# Binder design against exodeoxyribonuclease 7 small subunit from a Myxococcales bacterium

Target: MYIVTDEKSYETLMAELQECVGRLEAGSLGVEEALSLFEKGVGLSKEARQRLEGLEGRLERLLADGQVESLKVEETQ

Starting minibinder: DDEKEARKIAVKAFEEIEKKAEEVVKKAKNPENREKIKEAIALLRKVADKFEKYAIKIIKSGDSGLQERLAEVLELLIKLIDAMADILLNQ

Folding the sequences together gives this model.
């Protein structure tokens, strides 16, 4: 199965978010560029949180069913 | 279970901070909203600061790898908000 997708790993999302924070903290940005980085960072944090919630939801479903069975890739509620 | 409830509370706080941050982004698309953008980011900063002290402690009390990672994401989001607020409110 070919799963080379645009989905970024959690580690990549966090690295990009750290970069956005660092650029904003360094200063010397115009407001327009700063707002663009802020928008990107908010999106990255949302994706990272959703990635973690997806893992949590999958784990809760397995525990609720009383079985530890997951051959599926990812599944969220 | 206290651990499951703590995670739900922390996630809900996280989502509220995200929603307010998205509102700032939407307002920023219209330059006429400059004063409203400053007000929104100042409020978001206050909300984020309040939830940082509360939500991070709750998340870390669960002592799991997923909770620690969630706390790391929230900490970076709060730093992002603080940095943006510094730029907007000091200009």
């Amino acid at each position: 199965m070919y799963i080379v997708t645009d989905e970024k790993s959690y580690e990549t999302l966090m690295a990009e978010l750290q970069e956005c924070v660092g650029r904003l903290e360094a200063g010397s940005l115009g407001v327009e560029e700063a707002l663009s980085l802020f928008e990107k960072g908010v999106g990255l944090s949302k994706e990272a949180r959703q990635r973690l919630e997806g893992l949590e939801g999958r784990l809760e479903r397995l525990l609720a069913d009383g079985q530890v069975e997951s051959l599926k890739v990812e599944e969220t509620q | 279970d206290d651990e499951k409830e703590a995670r739900k509370i922390a996630v809900k706080a996280f989502e509220e901070i995200e929603k307010k941050a998205e509102e700032v982004v939407k307002k920023a698309k219209n330059p006429e909203n400059r004063e409203k953008i400053k007000e929104a980011i100042a409020l978001l900063r206050k909300v984020a600061d309040k939830f940082e002290k509360y939500a991070i402690k709750i998340i870390k009390s669960g002592d799991s790898g997923l909770q620690e990672r969630l706390a790391e994401v929230l900490e970076l989001l709060i730093k992002l908000i603080d940095a943006m607020a510094d730029i907007l409110l000091n200009q």

All structures and binding outcomes here were estimated computationally, and none has been measured.

## Helix 1 and the charged patch

The predicted effect of E18->D on binding was strongly unfavorable. On binder helix 1, E18 had rested against target K46 and R49 and formed a salt bridge with R49. D18 made no lasting contact, and the binder shifted, losing the R7 salt bridge to target E56 too. Aspartate has the same charge but is one methylene shorter, so reach probably mattered. The starting design remained the running best.

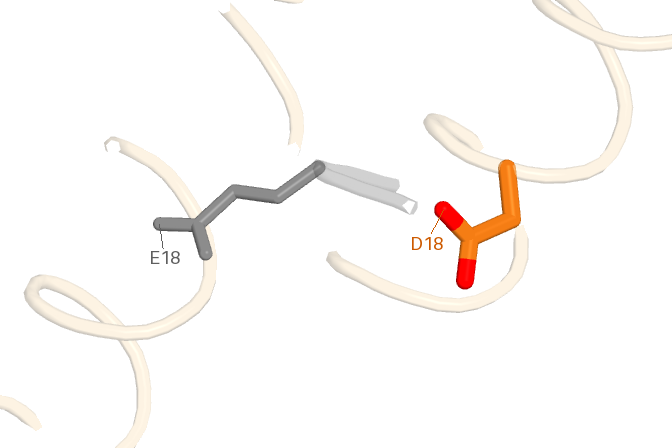
E18->D with the old binder overlaid on the new pose, old side chain gray and new orange; target residues, blue in these close-ups, are too distant to appear. Here and below, any dashes link polar atoms that lie close in one sampled model; the text follows the consensus of the predictions, so the two can differ.

In the model, R7->P + R69->Y left the binder about equally good at binding, and the pair was not kept. Proline gave up the salt bridges from binder R7 to target E56 and E60. On helix 3, Y69 preserved the arginine's contacts with target Y10 and L52, including a backbone-mediated hydrogen bond to Y10. The R7 bridges therefore looked dispensable, unless the tyrosine compensated.

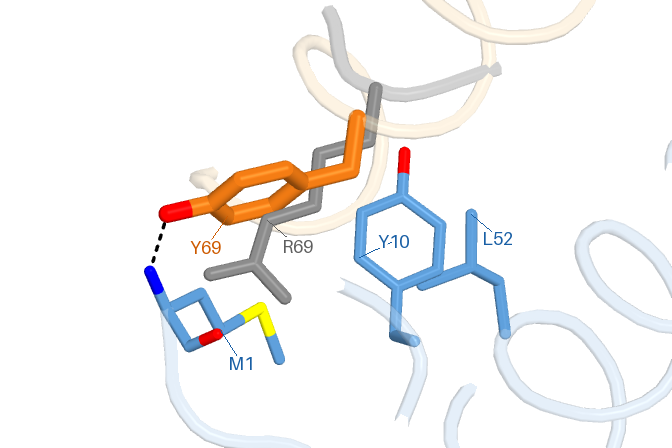
R69->Y with target M1, Y10 and L52.

## Helix 3 and the hydrophobic face

Modeling suggested that, upon L77->I + I81->F, the binder lost much of its affinity. Binder L77 had touched target S45, and I81 had touched target F38. The mutant could not be placed reliably, so its contacts were unknown. Branching near the backbone at 77 or a bulky ring at 81 might have spoiled the fit.

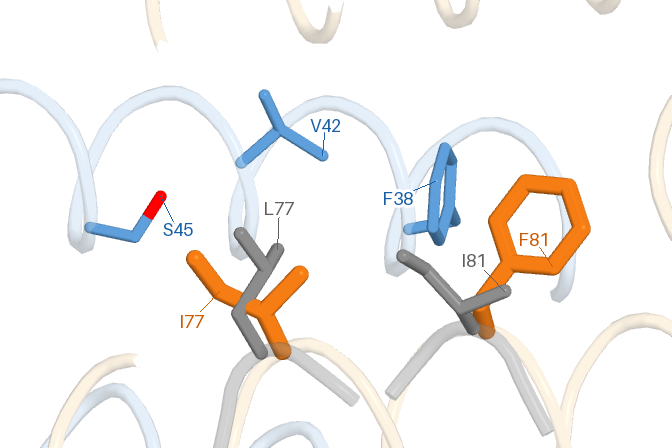
L77->I + I81->F with target F38, V42 and S45.

As far as predicted binding went, L76->I + L80->Y was highly detrimental. Binder L76 had covered target M14, L17 and Q18, while L80 had nestled among target C20, V21, L24, F38, G41 and V42. No trustworthy binding mode emerged. Tyrosine was plausibly too large and polar for that pocket, though the isoleucine could also have contributed.

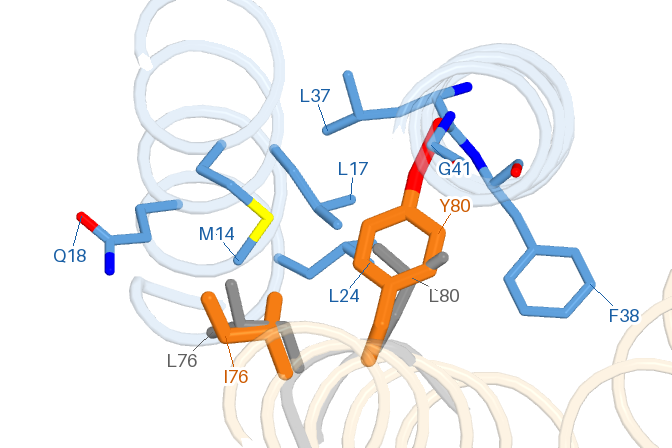
L76->I + L80->Y with target M14, L17, Q18, L24, L37, F38 and G41.

L80->T had a strongly unfavorable computed effect. Threonine held none of the leucine's pocket contacts, and the binder moved, bringing its L77 against target V42. This single substitution showed that position 80 mattered in itself, presumably because a short, polar side chain could not fill a greasy hollow.

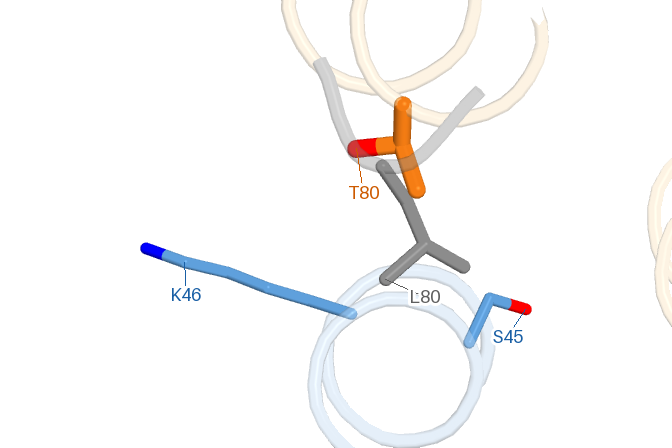
L80->T with target S45 and K46, the old binder overlaid on the new pose.

## Both sides of target R49

With E15->R + V73->T, the modeled binder appeared far worse at binding. Binder E15 had formed a salt bridge with target R49, whereas R15 found no stable partner. V73 had fitted among target Y10, M14, S45 and A48; T73 hydrogen-bonded to Y10 and touched M14 but lost the others, and the binder slid. Repulsion from R49 and polarity at a nonpolar site were both plausible causes.

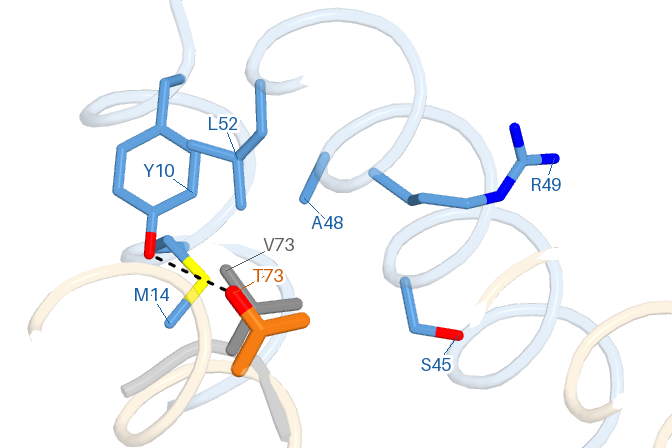
V73->T with target Y10, M14, S45, A48, R49 and L52.

## The end of helix 3

Upon A83->V + I87->M, predicted affinity fell sharply. Binder V83 touched target L24 and E25 just as alanine had, while M87 kept target A34 but lost L24. That small change hardly explained so large a drop, although valine's extra bulk and weaker helix preference might have added to it.

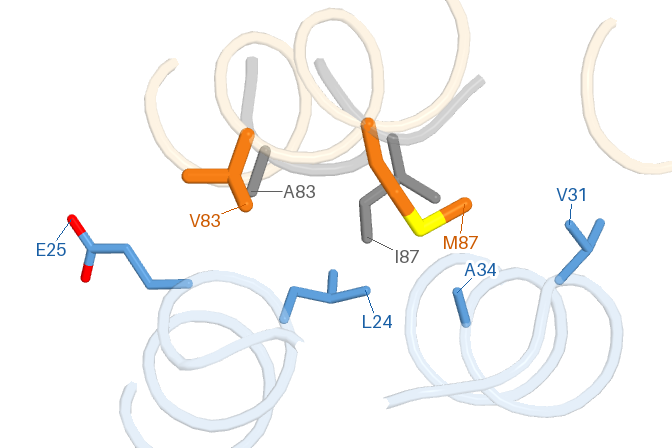
A83->V + I87->M with target L24, E25, V31 and A34.

## Along helix 1

For modeled binding, V11->E + E18->D was very detrimental, and no dependable complex was obtained. Binder V11 had lain against target E53, so a glutamate there risked repulsion. However, shortening E18, the partner of target R49, had been very damaging alone, leaving the cost of E11 unknown.

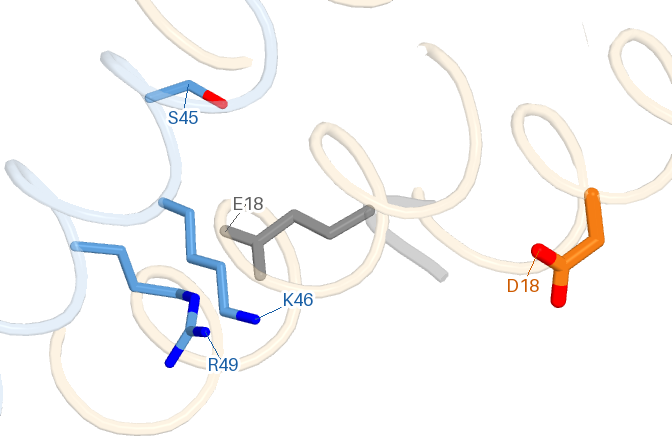
E18->D with target S45, K46 and R49, the mutant overlaid on the earlier design's pose.

The computed effect of A21->E + R69->L was heavily unfavorable. Binder A21 had sat against target F38 and V42, but E21 lost both. The binder repositioned, with its L44, V47 and F51 now meeting the target. Since L69, like Y69 earlier, preserved the contacts with target Y10 and L52, the likelier culprit was a charge forced into alanine's tight hydrophobic spot.

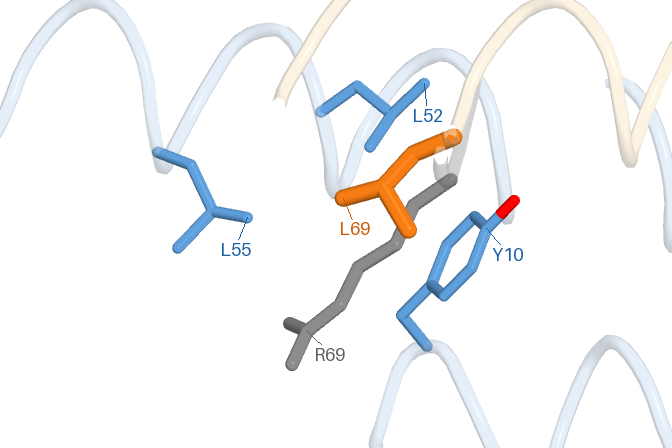
R69->L with target Y10, L52 and L55.

In the model, K4->E + A28->K left the binder much poorer at binding, with no credible placement on the target. Binder K4 had only grazed target E60, and A28 had leaned on target L35. An acid near E60 might have been repelled, and a long, charged lysine might not have fitted beside L35, but the two effects could not be separated.

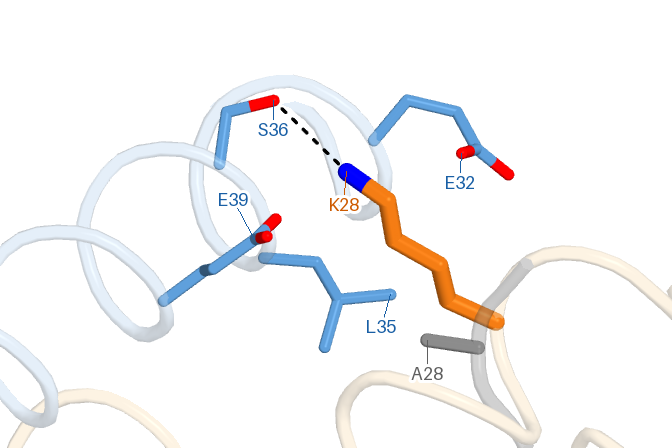
A28->K with target E32, L35, S36 and E39.

## Helix 2 and the region around target E56

Modeling suggested that, upon K36->D + L70->K, the binder gained affinity, and this mutant became the running best. Position 36, on binder helix 2, had no persistent target contact before or after. L70 had touched target R49 and L52; K70 kept L52 and added a salt bridge to target E56, to which binder Q67 now hydrogen-bonded. Lysine seemed well suited, with a nonpolar stem for L52 and a charged tip for E56, but it was never tried without D36.

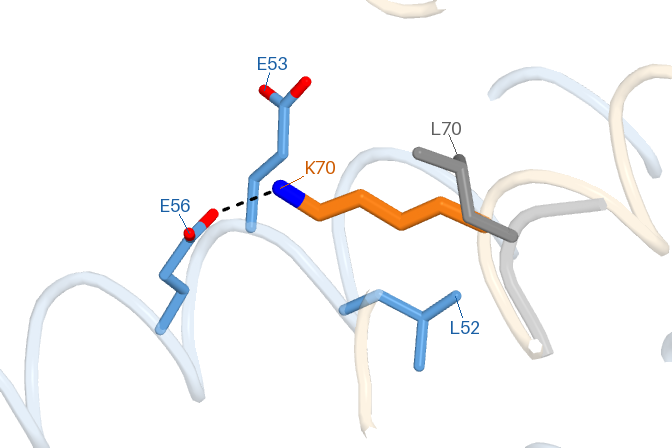
L70->K with target L52, E53 and E56, the old binder overlaid on the new pose.

As for predicted binding, L44->W + M84->Y was detrimental relative to the new running best. Binder L44 had brushed target F38, and M84 had fitted against target A34, L35 and F38. The mutant bound in another arrangement, with W44 on target R49 and Y84 beside target L52, E53 and E56, hydrogen-bonding to E56. The large rings probably did not fit the original interface.

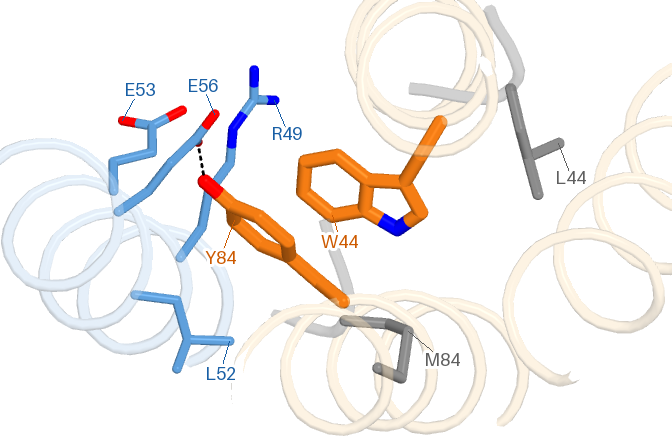
L44->W + M84->Y with target R49, L52, E53 and E56, the old binder overlaid on the new pose.

## Around target F38 and M14

I41->V + E72->R had essentially no computed effect and was not carried forward. Binder V41 lost the isoleucine's faint touch on target F38, while R72 lay more firmly against target M14 than glutamate had. Elsewhere, binder L88 gained target V31 and L76 lost target Q18. These small exchanges may have canceled out.

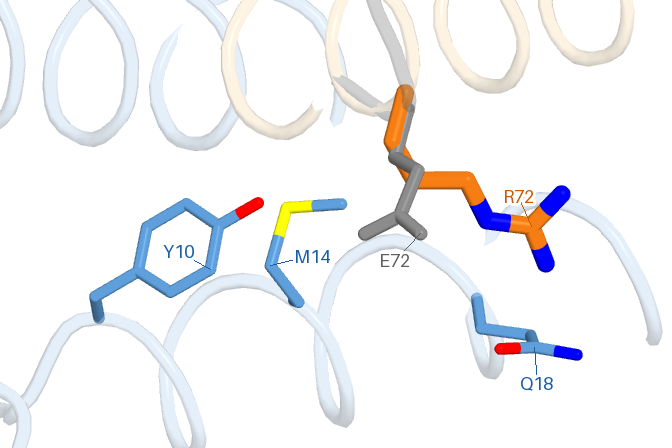
E72->R with target Y10, M14 and Q18.

In the model, I81->T left the binder better at binding, and it joined D36 and K70 in the running best. Binder I81 had pressed against target F38, which threonine only skimmed. Meanwhile, binder R7 settled against target E56, and E15 no longer sat near the like-charged target E53. The local contacts did not explain the gain, though a smaller side chain may have let the helices seat more comfortably.

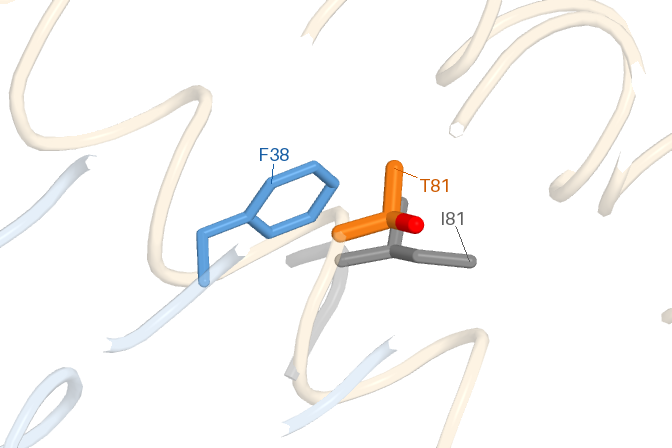
I81->T with target F38.

## The two ends of helix 3

Upon L66->I, the binder roughly retained its predicted affinity, so the running best stood. Binder L66 had touched target L55 and E56, and isoleucine kept both while adding target L59. The site apparently accepted either shape, and the extra contact brought no clear benefit.

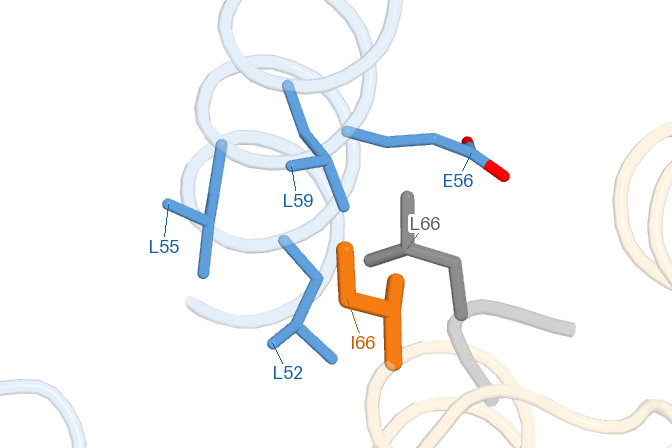
L66->I with target L52, L55, E56 and L59.

For computed binding, I87->M was detrimental and was dropped. Binder M87 kept target A34 but traded target L24 for L29. It had also lost L24 when paired with A83->V, suggesting that compact, branched isoleucine filled this spot better than flexible methionine.

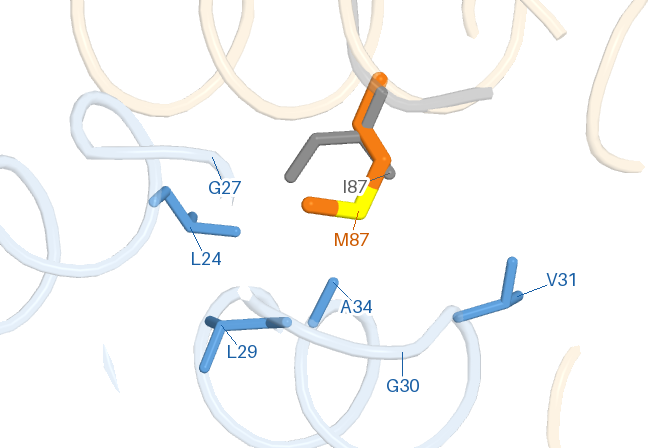
I87->M with target L24, G27, L29, G30, V31 and A34.

## What this target wants from a binder

The best design overall carried K36->D + L70->K + I81->T. It was predicted to bind far better than the starting design, with a confidently modeled interface.

Final sequence: DDEKEARKIAVKAFEEIEKKAEEVVKKAKNPENREDIKEAIALLRKVADKFEKYAIKIIKSGDSGLQERKAEVLELLIKLTDAMADILLNQ

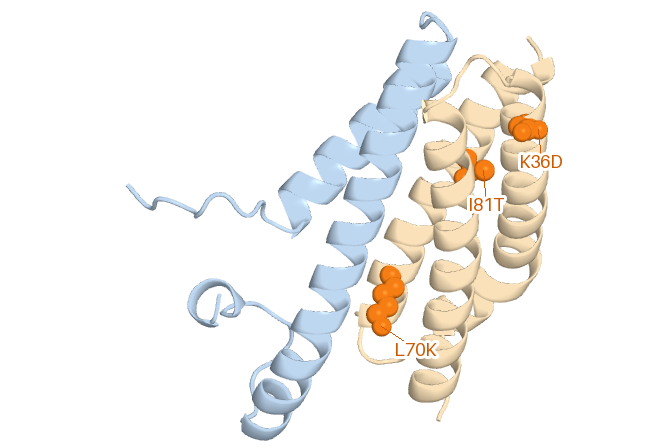
The final complex, with the target pale blue, the binder pale orange and the side chains changed from the start as orange spheres.

The predictions favored a closely fitted hydrophobic core. Single substitutions supported leucine at binder position 80, in the pocket by target V21, L24 and F38, and isoleucine at 87, against target L24. Paired substitutions gave weaker support for small A21, A28 and A83 and nonpolar V73, L76, L77 and M84. At 81, beside target F38, threonine was preferred to isoleucine.

Around that core, the models favored complementary charges with enough reach: glutamate at binder 18 for target R49 and, with D36 present, lysine at 70 for target E56. Positions 66 and 69 seemed more forgiving. The predictions argued against shortening E18, making 80 small and polar, or using methionine at 87, and more tentatively against adding charges or large aromatic rings to the snug hydrophobic sites.